User: The target is a Roadblock/LAMTOR2 domain-containing protein.

Target sequence: MNPSSRVPTDIATEAASTLAEYLELSLDKGKSLILVRTQGGNSNVYLGEPGEPDAELKRCAALQNSVVDAMLEATRSGLNELVIEGQTYRFVRTFAQVAEHGAVVFTPA

Starting minibinder sequence: MRVRIEISSPKGTEIKEVELKSEEELKELVREIFKEKFNPKLAEEFIEYMKGATISKFIAKGNKLVIEILN

In silico complex, binder last:
Amino acid sequence: MNPSSRVPTDIATEAASTLAEYLELSLDKGKSLILVRTQGGNSNVYLGEPGEPDAELKRCAALQNSVVDAMLEATRSGLNELVIEGQTYRFVRTFAQVAEHGAVVFTPA
Amino acid sequence: MRVRIEISSPKGTEIKEVELKSEEELKELVREIFKEKFNPKLAEEFIEYMKGATISKFIAKGNKLVIEILN
């Protein structure tokens, strides 16, 4: 088989598991997940709502962009339903302006 | 390619379909829409977000853009 252009299975599994962890945090806090790409190959993870001022968004993590890219490949714009490690996660994915930044937003449904 | 474009604002919703010759024409159309209706600095990020998707939505301050590839 020639070199594949598909995302490796382990990165796709890592991305799904990571998303599940943050969706559970999102449910615990009653907030959306907001991902903003930064310079240097990473994205910051915030909990909040897209309409909140930047100063009020709480940064809780950074993710490598390869993981974020895999999350985008594993999800769709709009409503999603994923089964990860035997658990079903329902959420909505959107792209939004958050202050002056573009952001991918995951909101538990 | 045929593309459906929806632009929503508090004043109303505009829907149109256009025939485009290439992905590059779609990118230019998106840049024009952002220049006229949204923050132009976010056009390239949304273009990247659109890659591989049949339908993509952008939301900003009560305004919405939907780009749908119809084939």

All structures and binding effects discussed here are computed predictions, not experimental measurements.

The first step changes the binder's L to F at position 42 and I to V at position 59. L42, in helix 2, rests against target Q97, H101 and G102. I59, in strand 3, touches target T94 and forms backbone hydrogen bonds with F95 and Q97. Could this pair weaken the interaction?

Reply: Yes, it likely weakens it, so the starting design remains the current lead. The variant cannot be placed reliably on the target, leaving it unclear whether the added bulk at 42 or the smaller side chain at 59 is responsible.

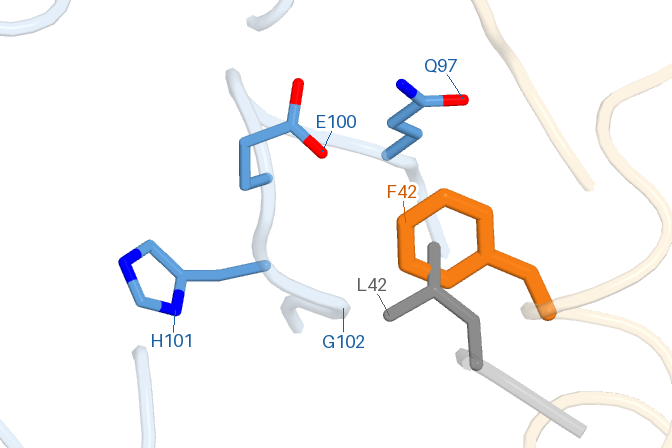
L to F at position 42, with the old side chain gray, the new one orange, and target Q97, E100, H101 and G102 blue. The close-ups each come from a single predicted structure, whose polar contacts are dashed; the description keeps to bonds found in a majority of the models.

User: Next is K to E at position 57 in strand 3, where the lysine only grazes target S77 and F95. How does this variant stack up against the current lead?

Reply: Far ahead in predicted binding, and it becomes the current lead. E57 lies against target T94 and makes a backbone hydrogen bond with F95. The charge reversal may let strand 3 pair more closely with the target's strand, although no salt bridge appears.

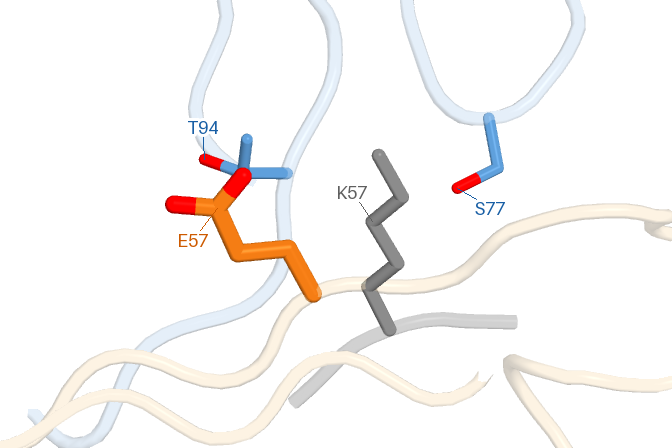
K to E at position 57, beside target S77 and T94.

User: The binder's E45, in helix 2, leans on target F95. What's the binding verdict on E to V at position 45?

Reply: Unfavorable: much weaker predicted binding, so E45 stays. Valine still touches target F95, so the contacts don't explain the drop. Its branched side chain may suit the helix poorly.

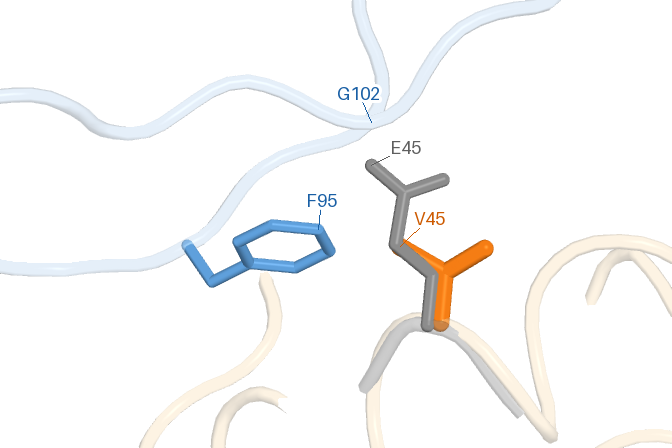
E to V at position 45, near target F95 and G102.

User: Binder I59 touches target T94 and A96 and pairs with the backbone of F95 and Q97, while the binder's loop residue K61 has no lasting contact. Is binding better with I to Y at position 59 and K to N at position 61?

Reply: Yes, it is predicted to be better, and both substitutions join the current lead. Y59 keeps the backbone bonds and the contact with target T94, while N61 brushes target Q97. These small differences offer no clear explanation, and neither substitution can take the credit alone.

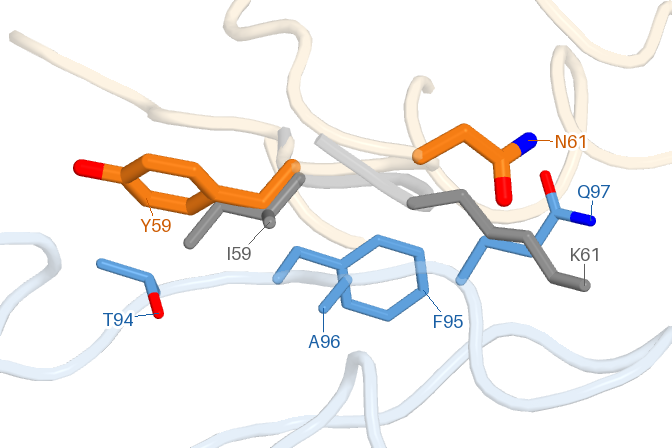
I to Y at position 59 and K to N at position 61, with target T94, F95, A96 and Q97.

User: In the binder, F46 of helix 2 sits against target F95, and S56 of strand 3 skims target S77. Predict the consequence of F to V at position 46 with S to R at position 56.

Reply: Probably much weaker engagement, so neither is kept. V46 still reaches target F95, but R56 finds no steady partner. Binder E57 loses its backbone bond to target F95, and binder Y59 loses touch with target T94, suggesting that the strand pairing loosens.

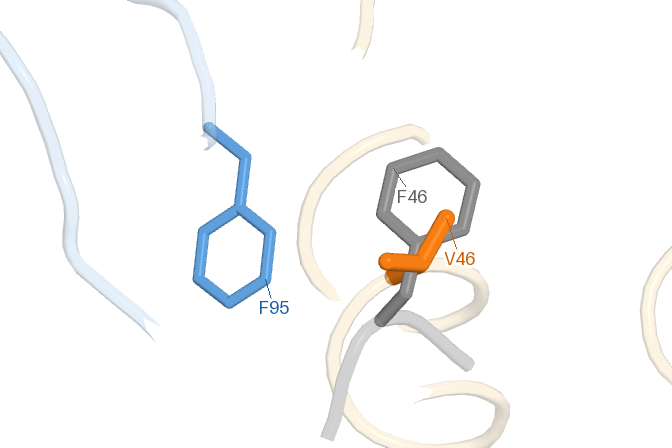
F to V at position 46, next to target F95.

User: Now take F to E at position 58 and Y to N at position 59, both in strand 3. F58 covers target F95, A96 and Q97, while Y59 touches target T94 and pairs with the target's backbone. Does the variant retain, exceed or fall short of the current lead's binding?

Reply: It is predicted to fall far short and is dropped. No dependable bound arrangement emerges. Replacing two aromatic rings with polar groups plausibly removes packing that supports the strand.

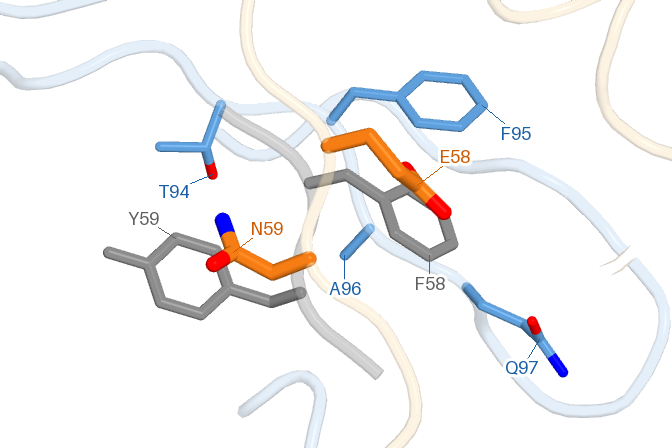
F to E at position 58 and Y to N at position 59, with target T94 through Q97.

User: Binder E57 touches target T94 and bonds to the F95 backbone, and binder F58 lies across target F95 through Q97. Could E to M at position 57 with F to N at position 58 weaken the interaction?

Reply: Yes, it likely weakens it greatly, and the current lead stands. The binder's placement is again uncertain. This step and the previous one both remove F58, which hints that its ring matters, though neither isolates it.

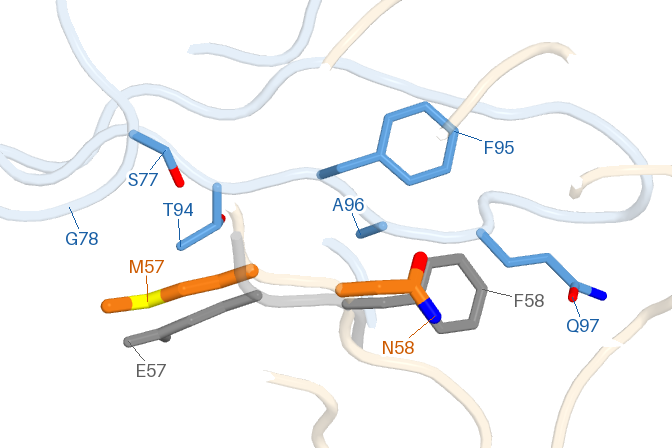
E to M at position 57 and F to N at position 58, with target S77, G78 and T94 through Q97.

User: The next step makes Y to E at position 49 and S to H at position 56. Y49, in helix 2, hydrogen bonds to target S77 and R93 and also touches T94, F95 and V104. S56 grazes target S77. How does this variant compare with the current lead?

Reply: Far behind it in predicted binding, so it is set aside. E49 forms a salt bridge with target R93, makes a backbone hydrogen bond with S77 and touches F95, while H56 only brushes target S77. Despite some new contacts elsewhere, binder I55 loses its hydrogen bond to target S77. The charge pair may be a poor substitute for the ring's broad coverage.

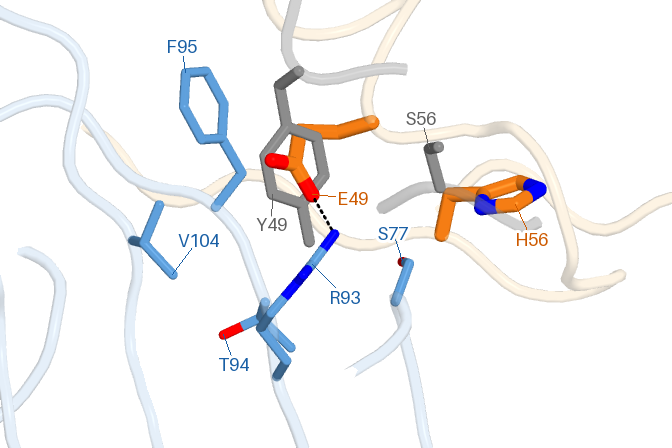
Y to E at position 49 and S to H at position 56, among target S77, R93, T94, F95 and V104.

User: What's the verdict on Y to E at position 49 with Y to I at position 59? These replace the ring lying between target S77, R93 and F95 and the ring beside target T94.

Reply: Unfavorable: weaker predicted binding, so both tyrosines stay. E49 again pairs with target R93, and binder I55 again loses its bond to target S77, a shared loss that points to the glutamate. I59 keeps its backbone bonds but does not rest on target T94.

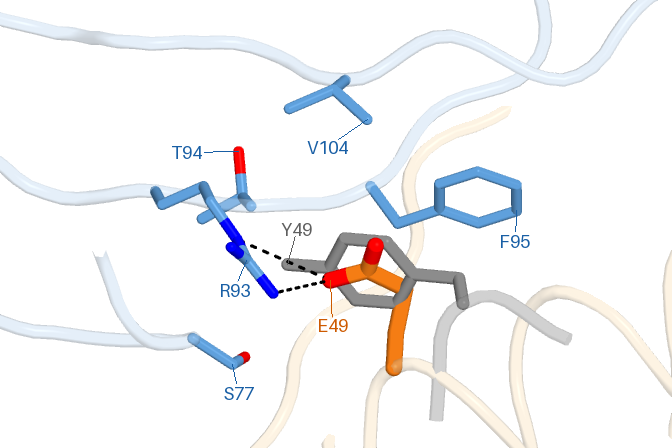
Y to E at position 49, with target S77, R93, T94, F95 and V104.

User: Does the binder bind better with F to R at position 46 alone, replacing the ring that meets target F95?

Reply: No, it is expected to bind much worse, and F46 is retained. Arginine still contacts target F95, and binder L42 gains target G102, but binder Y49 loses target V104. A flexible, charged side chain probably fits this hydrophobic spot less well than a ring.

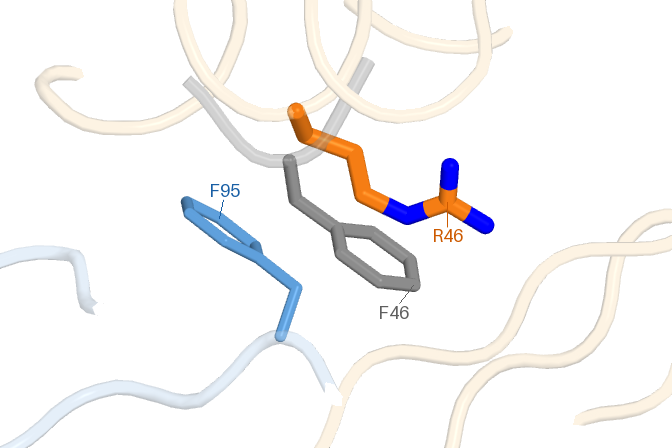
F to R at position 46, beside target F95.

User: Predict the consequence of S to H at position 56 by itself. The serine makes only glancing contact with target S77.

Reply: Probably much weaker engagement, so serine stays. H56 presses on target S77, and binder L42 and E45 reach target G102, while binder Y49 loses target V104. The larger residue may shift how the binder sits. It could also account for part of the earlier loss when paired with E49.

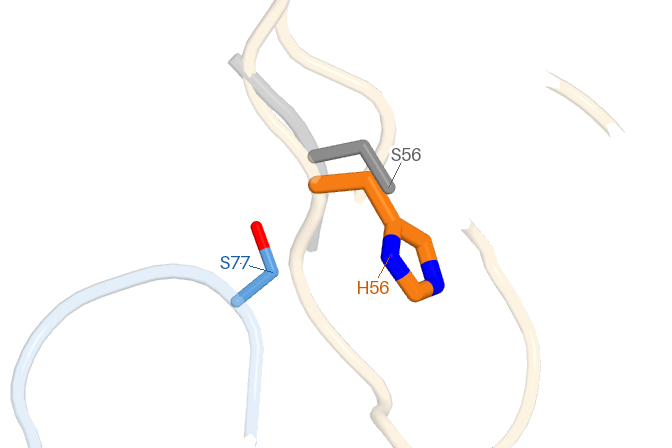
S to H at position 56, next to target S77.

User: Binder L42 touches target Q97 and H101, and binder Y59 lies against target T94. Determine whether L to N at position 42 with Y to I at position 59 retains, exceeds or falls short of the current lead's binding.

Reply: It falls far short in the predictions and is not carried forward. N42 trades leucine's packing for a hydrogen bond to the backbone of target E100, and binder E45 gains one to target G102. I59 keeps the strand pairing and touches target T94 and A96, so lost nonpolar contact at 42 is a plausible contributor.

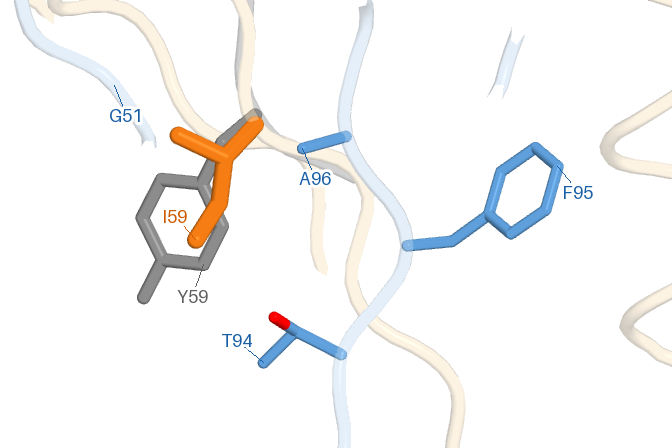
Y to I at position 59, with target G51, T94, F95 and A96.

User: The binder's loop residue N39 lightly brushes target Q97 and E100. Could N to H at position 39 weaken the interaction?

Reply: Yes, it likely does, leaving the current lead unchanged. H39 makes fuller contact with target Q97, so the contacts give no obvious reason for the decline.

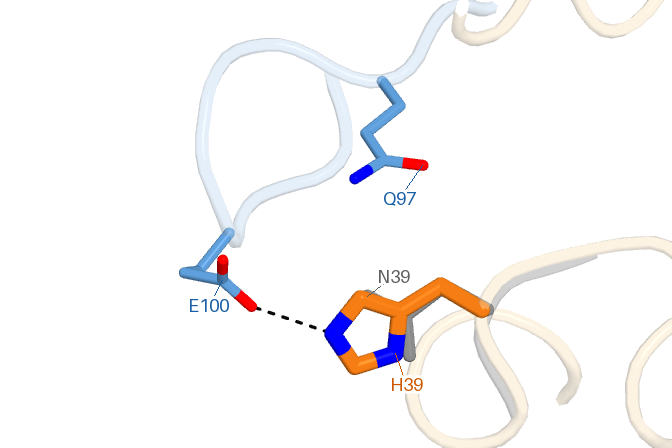
N to H at position 39, near target Q97 and E100.

User: How does N to Q at position 39, at that same spot beside target Q97 and E100, stack up against the current lead?

Reply: Behind it in computed binding, so N39 remains. Q39 rests on target Q97, binder K41 gains a salt bridge with target E100, and binder E45 bonds to the backbone of target G102. Since both replacements add contact yet fare worse, asparagine may be favored for the loop shape it allows.

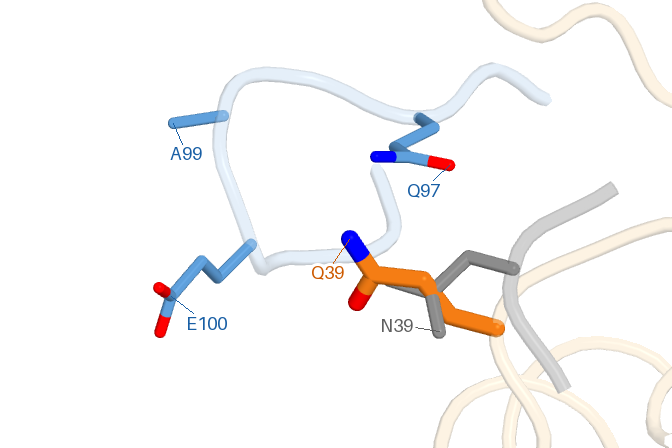
N to Q at position 39, near target Q97, A99 and E100.

User: What's the binding verdict on Y to I at position 49 with Y to A at position 59? Y49 spans target S77, R93 through F95 and V104, and Y59 meets target T94.

Reply: Unfavorable: much weaker predicted binding, and neither is adopted. I49 touches target L72 and F95 and has a backbone hydrogen bond with R93, but gives up S77, T94 and V104. A59 keeps only its backbone bonds. Losing both contacts with target T94 may leave the paired strands poorly supported.

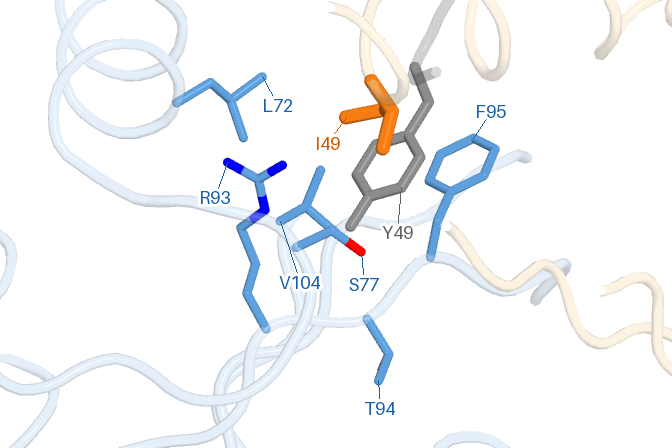
Y to I at position 49, among target L72, S77, R93, T94, F95 and V104.

User: Binder Y49 hydrogen bonds to target S77 and R93, and A60, in the binder's strand 3, sits against target Q97. Is binding better with Y to F at position 49 and A to T at position 60?

Reply: No, it is predicted to be much worse, so the current lead holds. The modelled complex is too uncertain to read contacts from. The missing hydroxyl at 49, crowding by threonine at 60, or both could be involved.

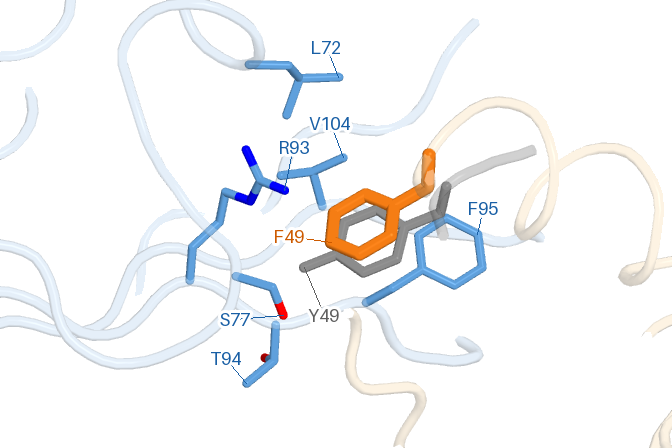
Y to F at position 49, with target L72, S77, R93, T94, F95 and V104.

User: Predict the consequence of L to H at position 42 with F to L at position 58. L42 contacts target Q97 and H101, and F58 contacts target F95 through Q97.

Reply: Probably much weaker engagement, and the pair is discarded. No trustworthy binding position is found. A more polar residue at 42 and a smaller one at 58 might undermine the packing around target Q97, but their effects cannot be separated.

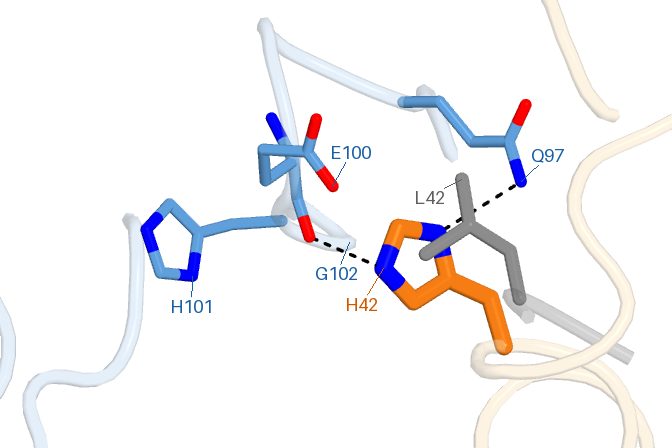
L to H at position 42, near target Q97, E100, H101 and G102.

User: Consider Y to H at position 49 and A to G at position 53. Y49 bonds to target S77 and R93 and touches T94, F95 and V104, while A53, in a binder loop, skims target S77. Does this variant retain, exceed or fall short of the current lead's binding?

Reply: It is predicted to exceed it and becomes the current lead. H49 stays against target S77, R93, T94 and F95, with a backbone hydrogen bond to R93, and G53 still only skims the target. Binder I55 gains a backbone bond with target G78, binder S56 hydrogen bonds to target S77, and binder L42 reaches target G102. A smaller ring and a more flexible loop may together let the start of strand 3 settle closer.

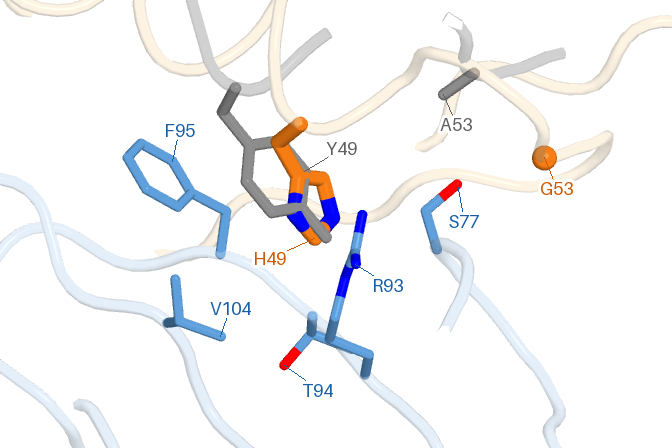
Y to H at position 49 and A to G at position 53, with target S77, R93, T94, F95 and V104.

User: Could F to L at position 46, where the binder's ring rests on target F95, weaken the interaction?

Reply: Yes, it likely weakens it, so F46 stays. Leucine still touches target F95, but the backbone bond between binder I55 and target G78 disappears. With valine and arginine also appearing in poorer variants, this position seems to need phenylalanine's size and flat shape.

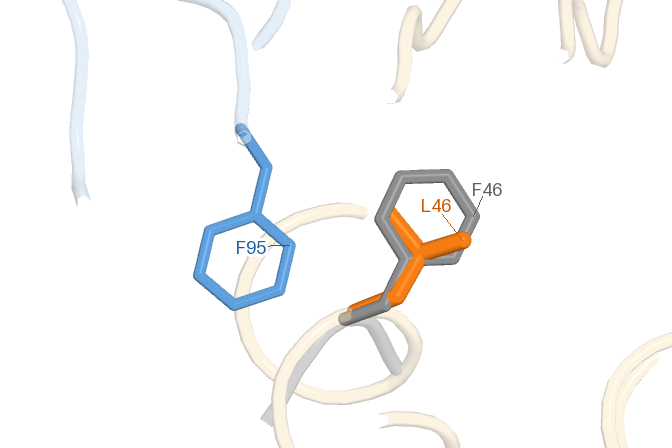
F to L at position 46, beside target F95.

User: Which design is best overall?

Reply: The current lead, whose predicted binding is far better than that of the starting design. It carries Y to H at position 49, A to G at position 53, K to E at position 57, I to Y at position 59 and K to N at position 61, and its interface is modelled with confidence.

Final sequence: MRVRIEISSPKGTEIKEVELKSEEELKELVREIFKEKFNPKLAEEFIEHMKGGTISEFYANGNKLVIEILN

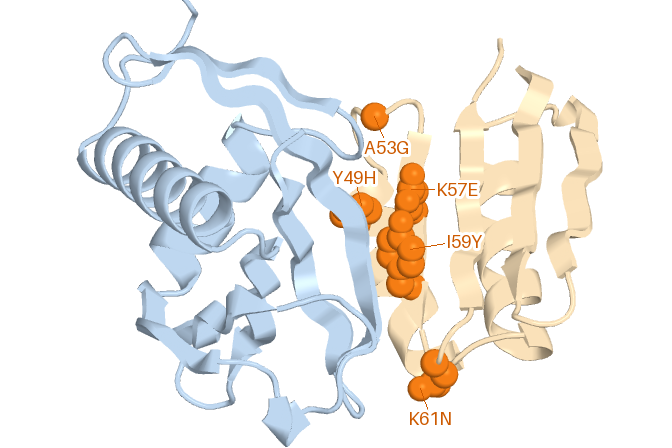
The whole final complex, with the target pale blue, the binder pale orange and the side chains that differ from the start as orange spheres.

User: What does this target want from a binder?

Reply: The predictions favor a binder strand that pairs with the target's backbone, with positions 57 and 59 bonding to target F95, position 59 also to Q97, and position 55 to G78. Along that strand, they prefer glutamate to lysine at 57, the only gain traced to a single substitution, and a small serine at 56 beside target S77. Aromatic F58 and Y59 and a small A60 also appear suitable, though that evidence comes from paired substitutions.

In the binder's helix 2, they favor E45, F46 and a ring at 49 gathered around target F95, with nonpolar L42 against target Q97, H101 and G102. In the loops, they favor N39, G53 in combination with H49, and N61 in combination with Y59.

They argue against valine at 45, bulky residues at 56, and giving up the rings at 46, 49 or 58. Extra contacts alone are a poor guide, since several variants gain a salt bridge or hydrogen bond and still lose predicted binding. The favored designs preserve both the backbone pairing and the aromatic packing around target F95.